Refining an antibody Fv against a tautomerase enzyme

The target is a tautomerase enzyme, possibly a single domain of it: MPLLQFETTLSLSDAEKTAFAERVTDLYTDEMATTAGHVAVSIRERGQADLHLGRAVDGPVLFLDAEIRRGRSFDRKRAFALATMAYVGETFDVPDENMKVVFTEHPGESMMGVDRVGGEWSGDERD

The starting Fv has a heavy chain (HC) and a light chain (LC), each numbered sequentially: VH: QITLKESGPTLVKPTQTLTLTCTVSGFSLTKYVVHWIRQPPGKALEWLGVITIRGKVFYNAAFMSRLTITKDNSKNQVVLTMNNMDPVDTATYYCARPGDDGDYFAYWGQGTLVTVSS VL: DIQMTQSPSSLSASVGDRVTITCKASQDIVDALAWYQQKPGKAPKLLIYDAKRLQTGVPDRFSGSGYGTDFTFTISSLQPEDIATYFCQQTYDFPFTFGQGTKLEIK

A model of the two together, with the target as the first chain:
Amino acid sequence: MPLLQFETTLSLSDAEKTAFAERVTDLYTDEMATTAGHVAVSIRERGQADLHLGRAVDGPVLFLDAEIRRGRSFDRKRAFALATMAYVGETFDVPDENMKVVFTEHPGESMMGVDRVGGEWSGDERD
Amino acid sequence: QITLKESGPTLVKPTQTLTLTCTVSGFSLTKYVVHWIRQPPGKALEWLGVITIRGKVFYNAAFMSRLTITKDNSKNQVVLTMNNMDPVDTATYYCARPGDDGDYFAYWGQGTLVTVSS
Amino acid sequence: DIQMTQSPSSLSASVGDRVTITCKASQDIVDALAWYQQKPGKAPKLLIYDAKRLQTGVPDRFSGSGYGTDFTFTISSLQPEDIATYFCQQTYDFPFTFGQGTKLEIK
């Protein structure tokens, strides 16, 4: 049930946003060895004055707050963070200094969709 | 209905290569991962590895020199290949799928006993 | 690798008894622990995940608790059909590892 929340000064077309969400979903499912169907991605574009990182150099800025279930090791989280920052840096020329990733972990019971309201998660996850 | 079924030889000679096929139904290999796990008679389960949706494989280091996991999404098949079999590799081999909420195994195949004997 | 140490290795109890099995991880695994039941000749059946969450269709006489390194599995009132071997598994990091099992018998 991860919610991957991006904030960035990048300006992306609708096609680029779709490709971004798909690629980040692929990175998450590969590094966490999990299903894609419950991976949510949000992209919030901001003006240059809206995002600050003290060490940032000239260029775009990108933050990721990865809202994930607890119970995965540091090495698994680190692998996803590094893969995501490499993708962003290589594809959109975001300087390494201009990226930050934070994991916010929740008990699995605190992360839900409609099919979990009032009952257990279904074993038949479609698509 | 979610099902997994292991198929392949039940008797293998030492040094031969074992190939097992897990055929899945009720879910898509483009959406869910499948793990391989074995159980030697009377012993604890041993995790062998997992193939991800996009084909990345994580192997148990104890077996990785002899182990290959592949899949064919269109055939609903995940294939385990283990080289240089030895009598200590005699075990029941399972494929399993995690539940939606984590890395625990909610769905198991029935298992297939593979005996490695001269 | 994360070692899972399970205690006791075997246990004999009467119908209606409260049964407790423990599992200890060699490092902090948070709540990344599952409990399985395995009857002879059968695949394991998932009972408990995330240390305390009951799998769908599992009777509520089964429960789990713990966090970090020390985990407990409980059958509140033992039934004849509960004769099996019980295993813990850590789901924290690869390779996933399993306890050696507790063989439960009815006396």

Every structure and outcome here reflects a computed view of the interface, not a laboratory measurement.

Round 1 makes LC R53K, and the predicted complex appears far less stable than that of the starting sequence. LC R53 rests against target E109, close to the like charges of target R69 and R116. With lysine, no reliable binding pose emerges. Both side chains are positive, so arginine's reach or flat guanidinium group may matter beyond its charge. The starting Fv remains the parent sequence, the best so far and the basis for the next round.

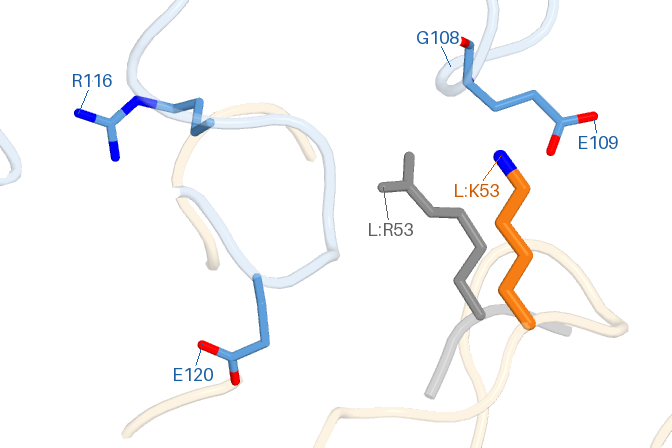
LC R53K near target E109, R116 and E120, with the old side chain gray, the new one orange and target residues blue. These views use one predicted model apiece and draw its polar contacts as dashes; only those that persist from model to model count as bonds in the text.

In round 2, introduce LC V30I and what you get is no real shift in predicted binding. Valine touches target R70, and the larger isoleucine also reaches target G71. Elsewhere, HC D100 gains a salt bridge to target R116. The extra contacts bring no clear benefit, and the substitution is dropped.

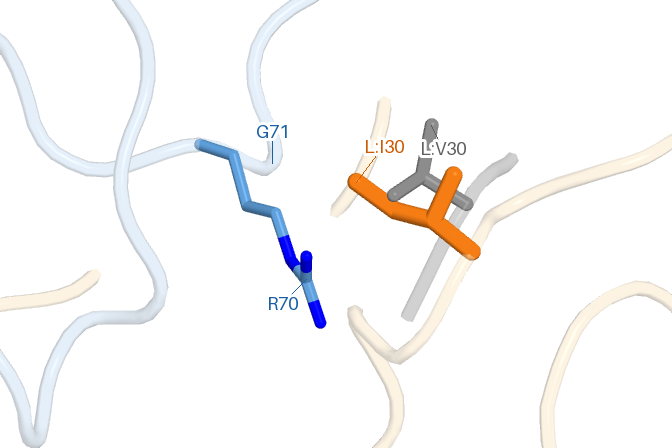
LC V30I beside target R70 and G71.

In round 3, HC K56N/LC R53S reduces predicted affinity. At HC 56, asparagine still touches target D30 but cannot form lysine's salt bridge to target E31. At LC 53, the short serine loses contact with target E109. The Fv shifts, and HC D103 loses its salt bridge to target R76. Removing positive charges that face acidic residues plausibly hurts, though the cost cannot be divided between them. Neither substitution is kept.

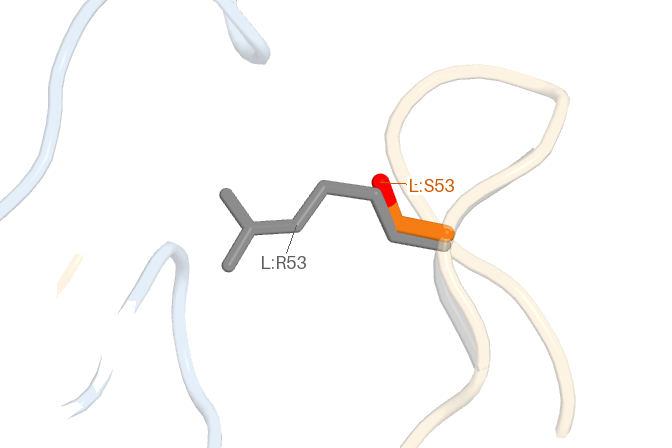
LC R53S, with the old binder overlaid on the new pose and no target residue near enough to draw.

Round 4 checks HC V33L/LC D31S in silico, and it looks like a wash. Leucine keeps valine's contacts with target A33 and T34 and extends to T35. Serine replaces aspartate's salt bridge to target R70 with a hydrogen bond. Added packing may offset a weaker polar contact, or both changes may matter little. The parent sequence stands.

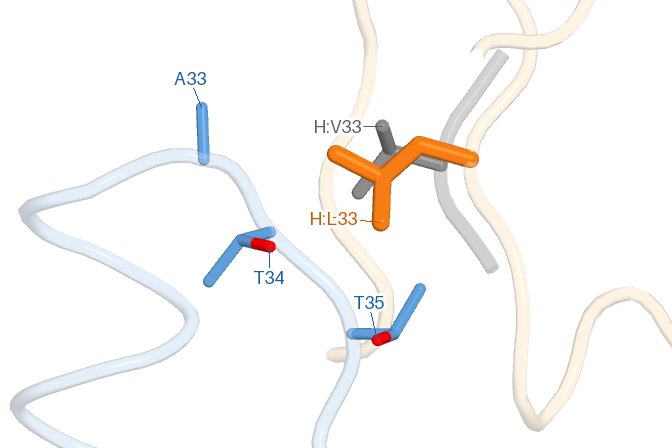
HC V33L beside target A33, T34 and T35.

With HC G102E/LC K52D in round 5, the binder is predicted to hold the target about as firmly. HC G102 only grazes target R69, whereas glutamate forms a salt bridge with target R116. Reversing the charge at LC 52 removes a salt bridge to target E109. The gain and loss may cancel, and the pair is set aside.

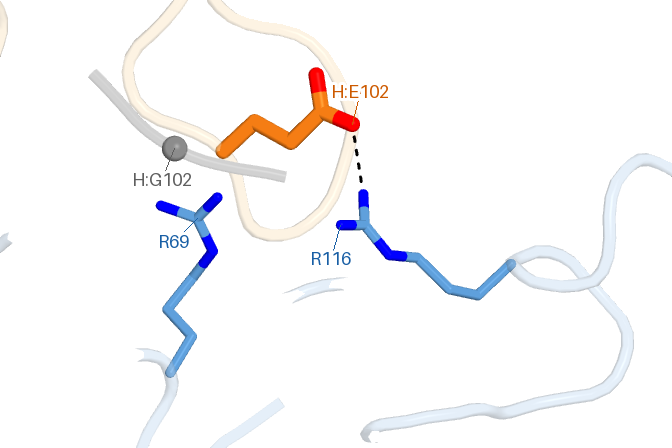
HC G102E with target R69 and R116.

Carrying HC D100G in round 6, the modelled complex appears more stable than that of the parent sequence. Neither residue makes much contact: aspartate brushes target H38, and glycine target T35. Next door, however, HC D101 gains hydrogen bonds involving backbone atoms with target M1, T34 and R72. Glycine allows backbone angles that other residues disfavor, which may let this loop settle against the target. HC D100G joins the parent sequence.

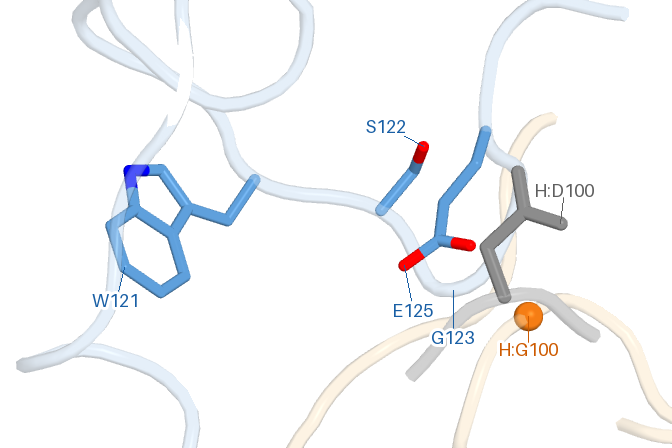
HC D100G with target W121, S122, G123 and E125.

In round 7, introduce LC Y92A/LC F94L and you get a decline in predicted binding. Tyrosine lies along target G71, R72 and S73, while alanine packs only against G71 and moves its backbone hydrogen bonding to target R72. Leucine leans on target R76, which phenylalanine only skimmed. The Fv shifts, and HC V33 loses contact with target A33. Losing the broad tyrosine ring is a plausible cause, though it is not tested alone. Both substitutions are discarded.

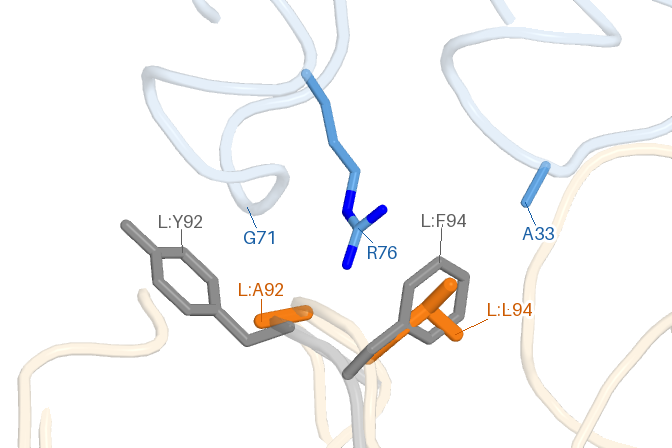
LC Y92A/LC F94L near target A33, G71 and R76, with the old binder overlaid on the new pose.

In round 8, the HC V50K substitution sharply reduces predicted affinity. Valine sits just within reach of target A33, and the lysine variant has no dependable pose. A long, charged side chain probably fits poorly beside this small nonpolar residue. Valine stays.

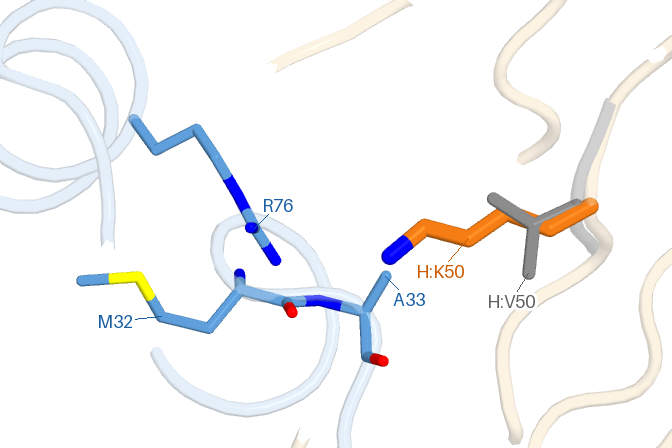
HC V50K near target M32, A33 and R76, with the variant overlaid on the earlier pose.

Round 9 checks HC V33N/HC V50I in silico, and it looks like a major downgrade. HC V33 packs against target A33 and T34, with HC V50 at the edge of the same patch. The variant cannot be placed with confidence. Polar asparagine may suit the patch poorly, given that leucine was tolerated at HC 33, or isoleucine may crowd it. The parent sequence is unchanged.

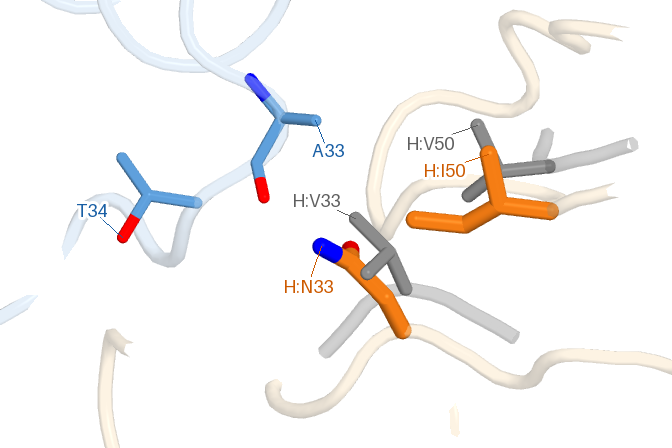
HC V33N/HC V50I with target A33 and T34.

With HC K56N/LC T56I in round 10, the binder is expected to hold the target far less firmly. Asparagine again removes the charge that pairs with target E31, while LC T56 had no consistent contact to lose. No trustworthy pose results, and the pair is dropped. Two setbacks involving HC K56N suggest that the lysine matters, although each includes another substitution.

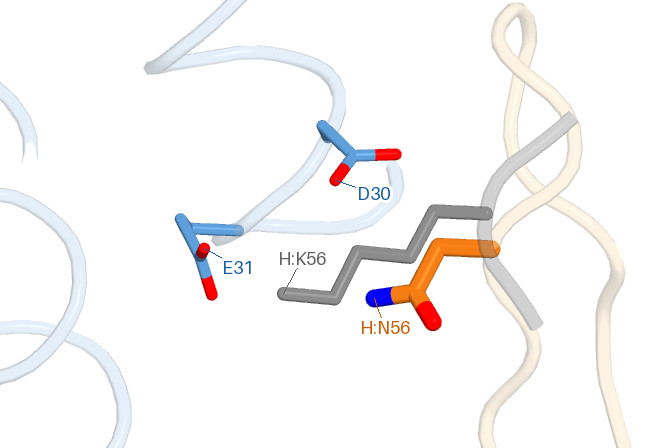
HC K56N with target D30 and E31.

Carrying HC T52K/LC R53K in round 11, the modelled complex appears much less stable. In the parent sequence, HC T52 hydrogen-bonds to target D30 and nestles against target A33, and LC R53 now forms a salt bridge with target E109. The variant's pose is uncertain. Lysine may be too long for HC 52, but LC R53K was already damaging alone and could explain the result. Neither is retained.

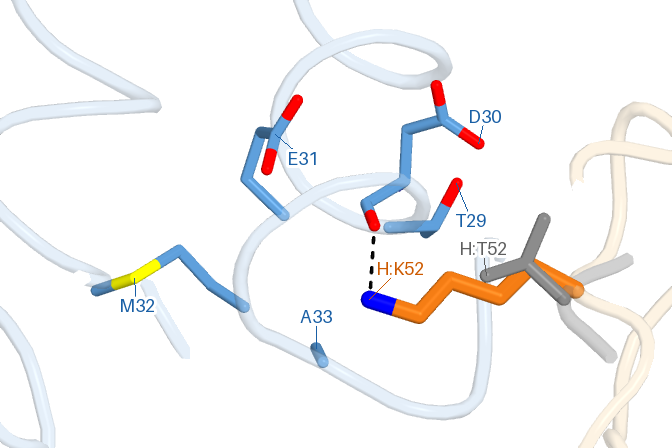
HC T52K beside target residues T29 through A33.

In round 12, introduce HC Y32Q/LC L54F and you get an improvement in predicted binding. Glutamine touches target T35 as tyrosine did, and neither residue at LC 54 makes lasting contact. HC K31 loses a hydrogen bond to target T35, and HC D101 a salt bridge to target R116. The contacts do not explain the gain. Both substitutions enter the parent sequence.

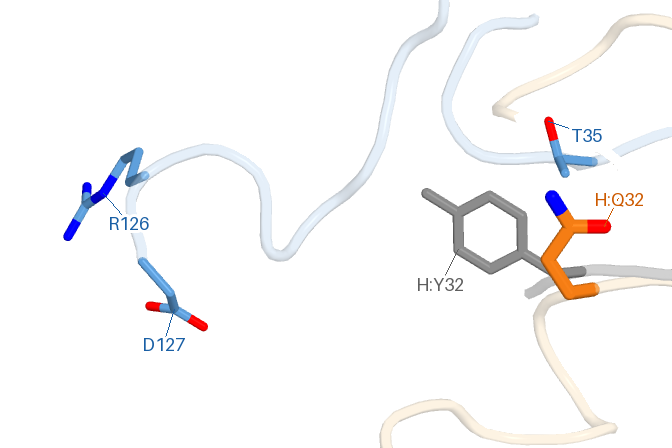
HC Y32Q with target T35, R126 and D127.

In round 13, HC F58H/HC G99Y enhances predicted affinity. Phenylalanine rests on target E31 and A33, whereas histidine keeps the E31 contact and hydrogen-bonds to the backbone of target D30. Tyrosine at HC 99 lightly brushes target E120, W121 and S122, where glycine had no regular contact. Elsewhere, the LC T91 and LC Y92 backbones gain hydrogen bonds to target R76, while HC R54 loses a salt bridge to target D30. A polar ring may suit this acidic helix better, but either substitution could be responsible. Both are carried forward.

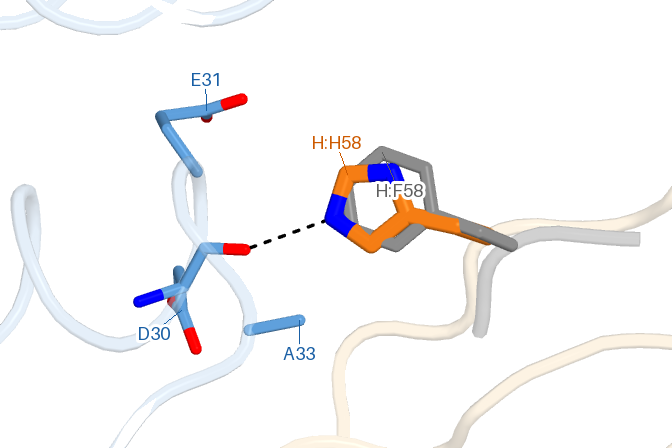
HC F58H with target D30, E31 and A33.

Round 14 checks HC F27Y/LC T56S in silico, and it looks like a draw. Neither ring at HC 27 engages the target. Serine at LC 56 picks up a contact with target G123 that threonine lacked, and HC D103 adds a salt bridge to target R69. These additions make no evident difference, so the parent sequence stays.

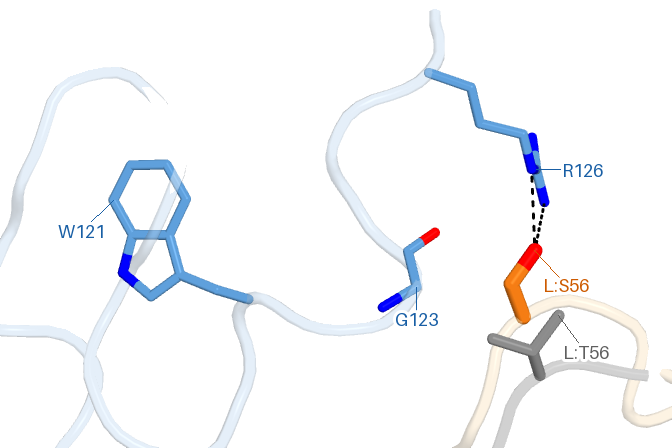
LC T56S with target W121, G123 and R126.

The best design carries HC Y32Q/HC F58H/HC G99Y/HC D100G/LC L54F, has a confidently modelled interface, and is predicted to bind far better than the starting Fv: VH: QITLKESGPTLVKPTQTLTLTCTVSGFSLTKQVVHWIRQPPGKALEWLGVITIRGKVHYNAAFMSRLTITKDNSKNQVVLTMNNMDPVDTATYYCARPYGDGDYFAYWGQGTLVTVSS VL: DIQMTQSPSSLSASVGDRVTITCKASQDIVDALAWYQQKPGKAPKLLIYDAKRFQTGVPDRFSGSGYGTDFTFTISSLQPEDIATYFCQQTYDFPFTFGQGTKLEIK

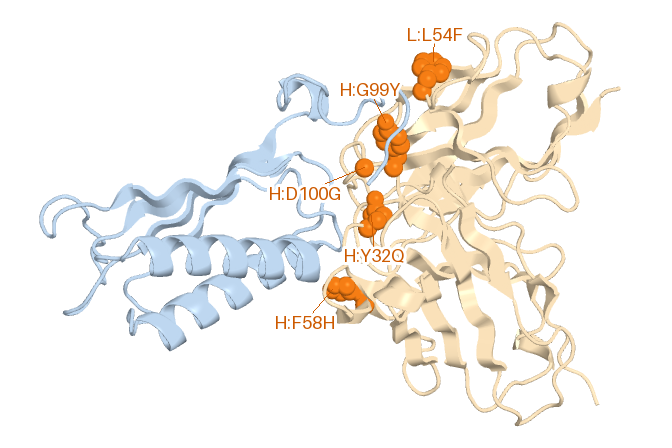
The whole final complex, with the target pale blue, the binder pale orange and the substituted side chains as orange spheres.

Against this target, the predictions favor charges matched to each patch. HC R54 and HC K56 meet the acidic helix at target D26, D30 and E31, supported by hydrogen bonds from HC T52 and HC H58, while LC R53 pairs with target E109. The acidic HC D101, HC D103, LC D31 and LC D50 face target R116, R72 and R76, R70, and R69, respectively. Modest nonpolar side chains at HC 33 and HC 50 cover target A33, and the aromatic LC Y92 spans target G71 to S73.

The predictions also favor glycine at HC 100 and, as pairs, HC Q32 with LC F54 and HC H58 with HC Y99. They argue against lysine at HC 50 or LC 53. Less certainly, since the evidence comes from pairs, they disfavor asparagine at HC 33 or HC 56 and trimming the rings at LC 92 and LC 94. An added contact or salt bridge does not by itself ensure better predicted binding.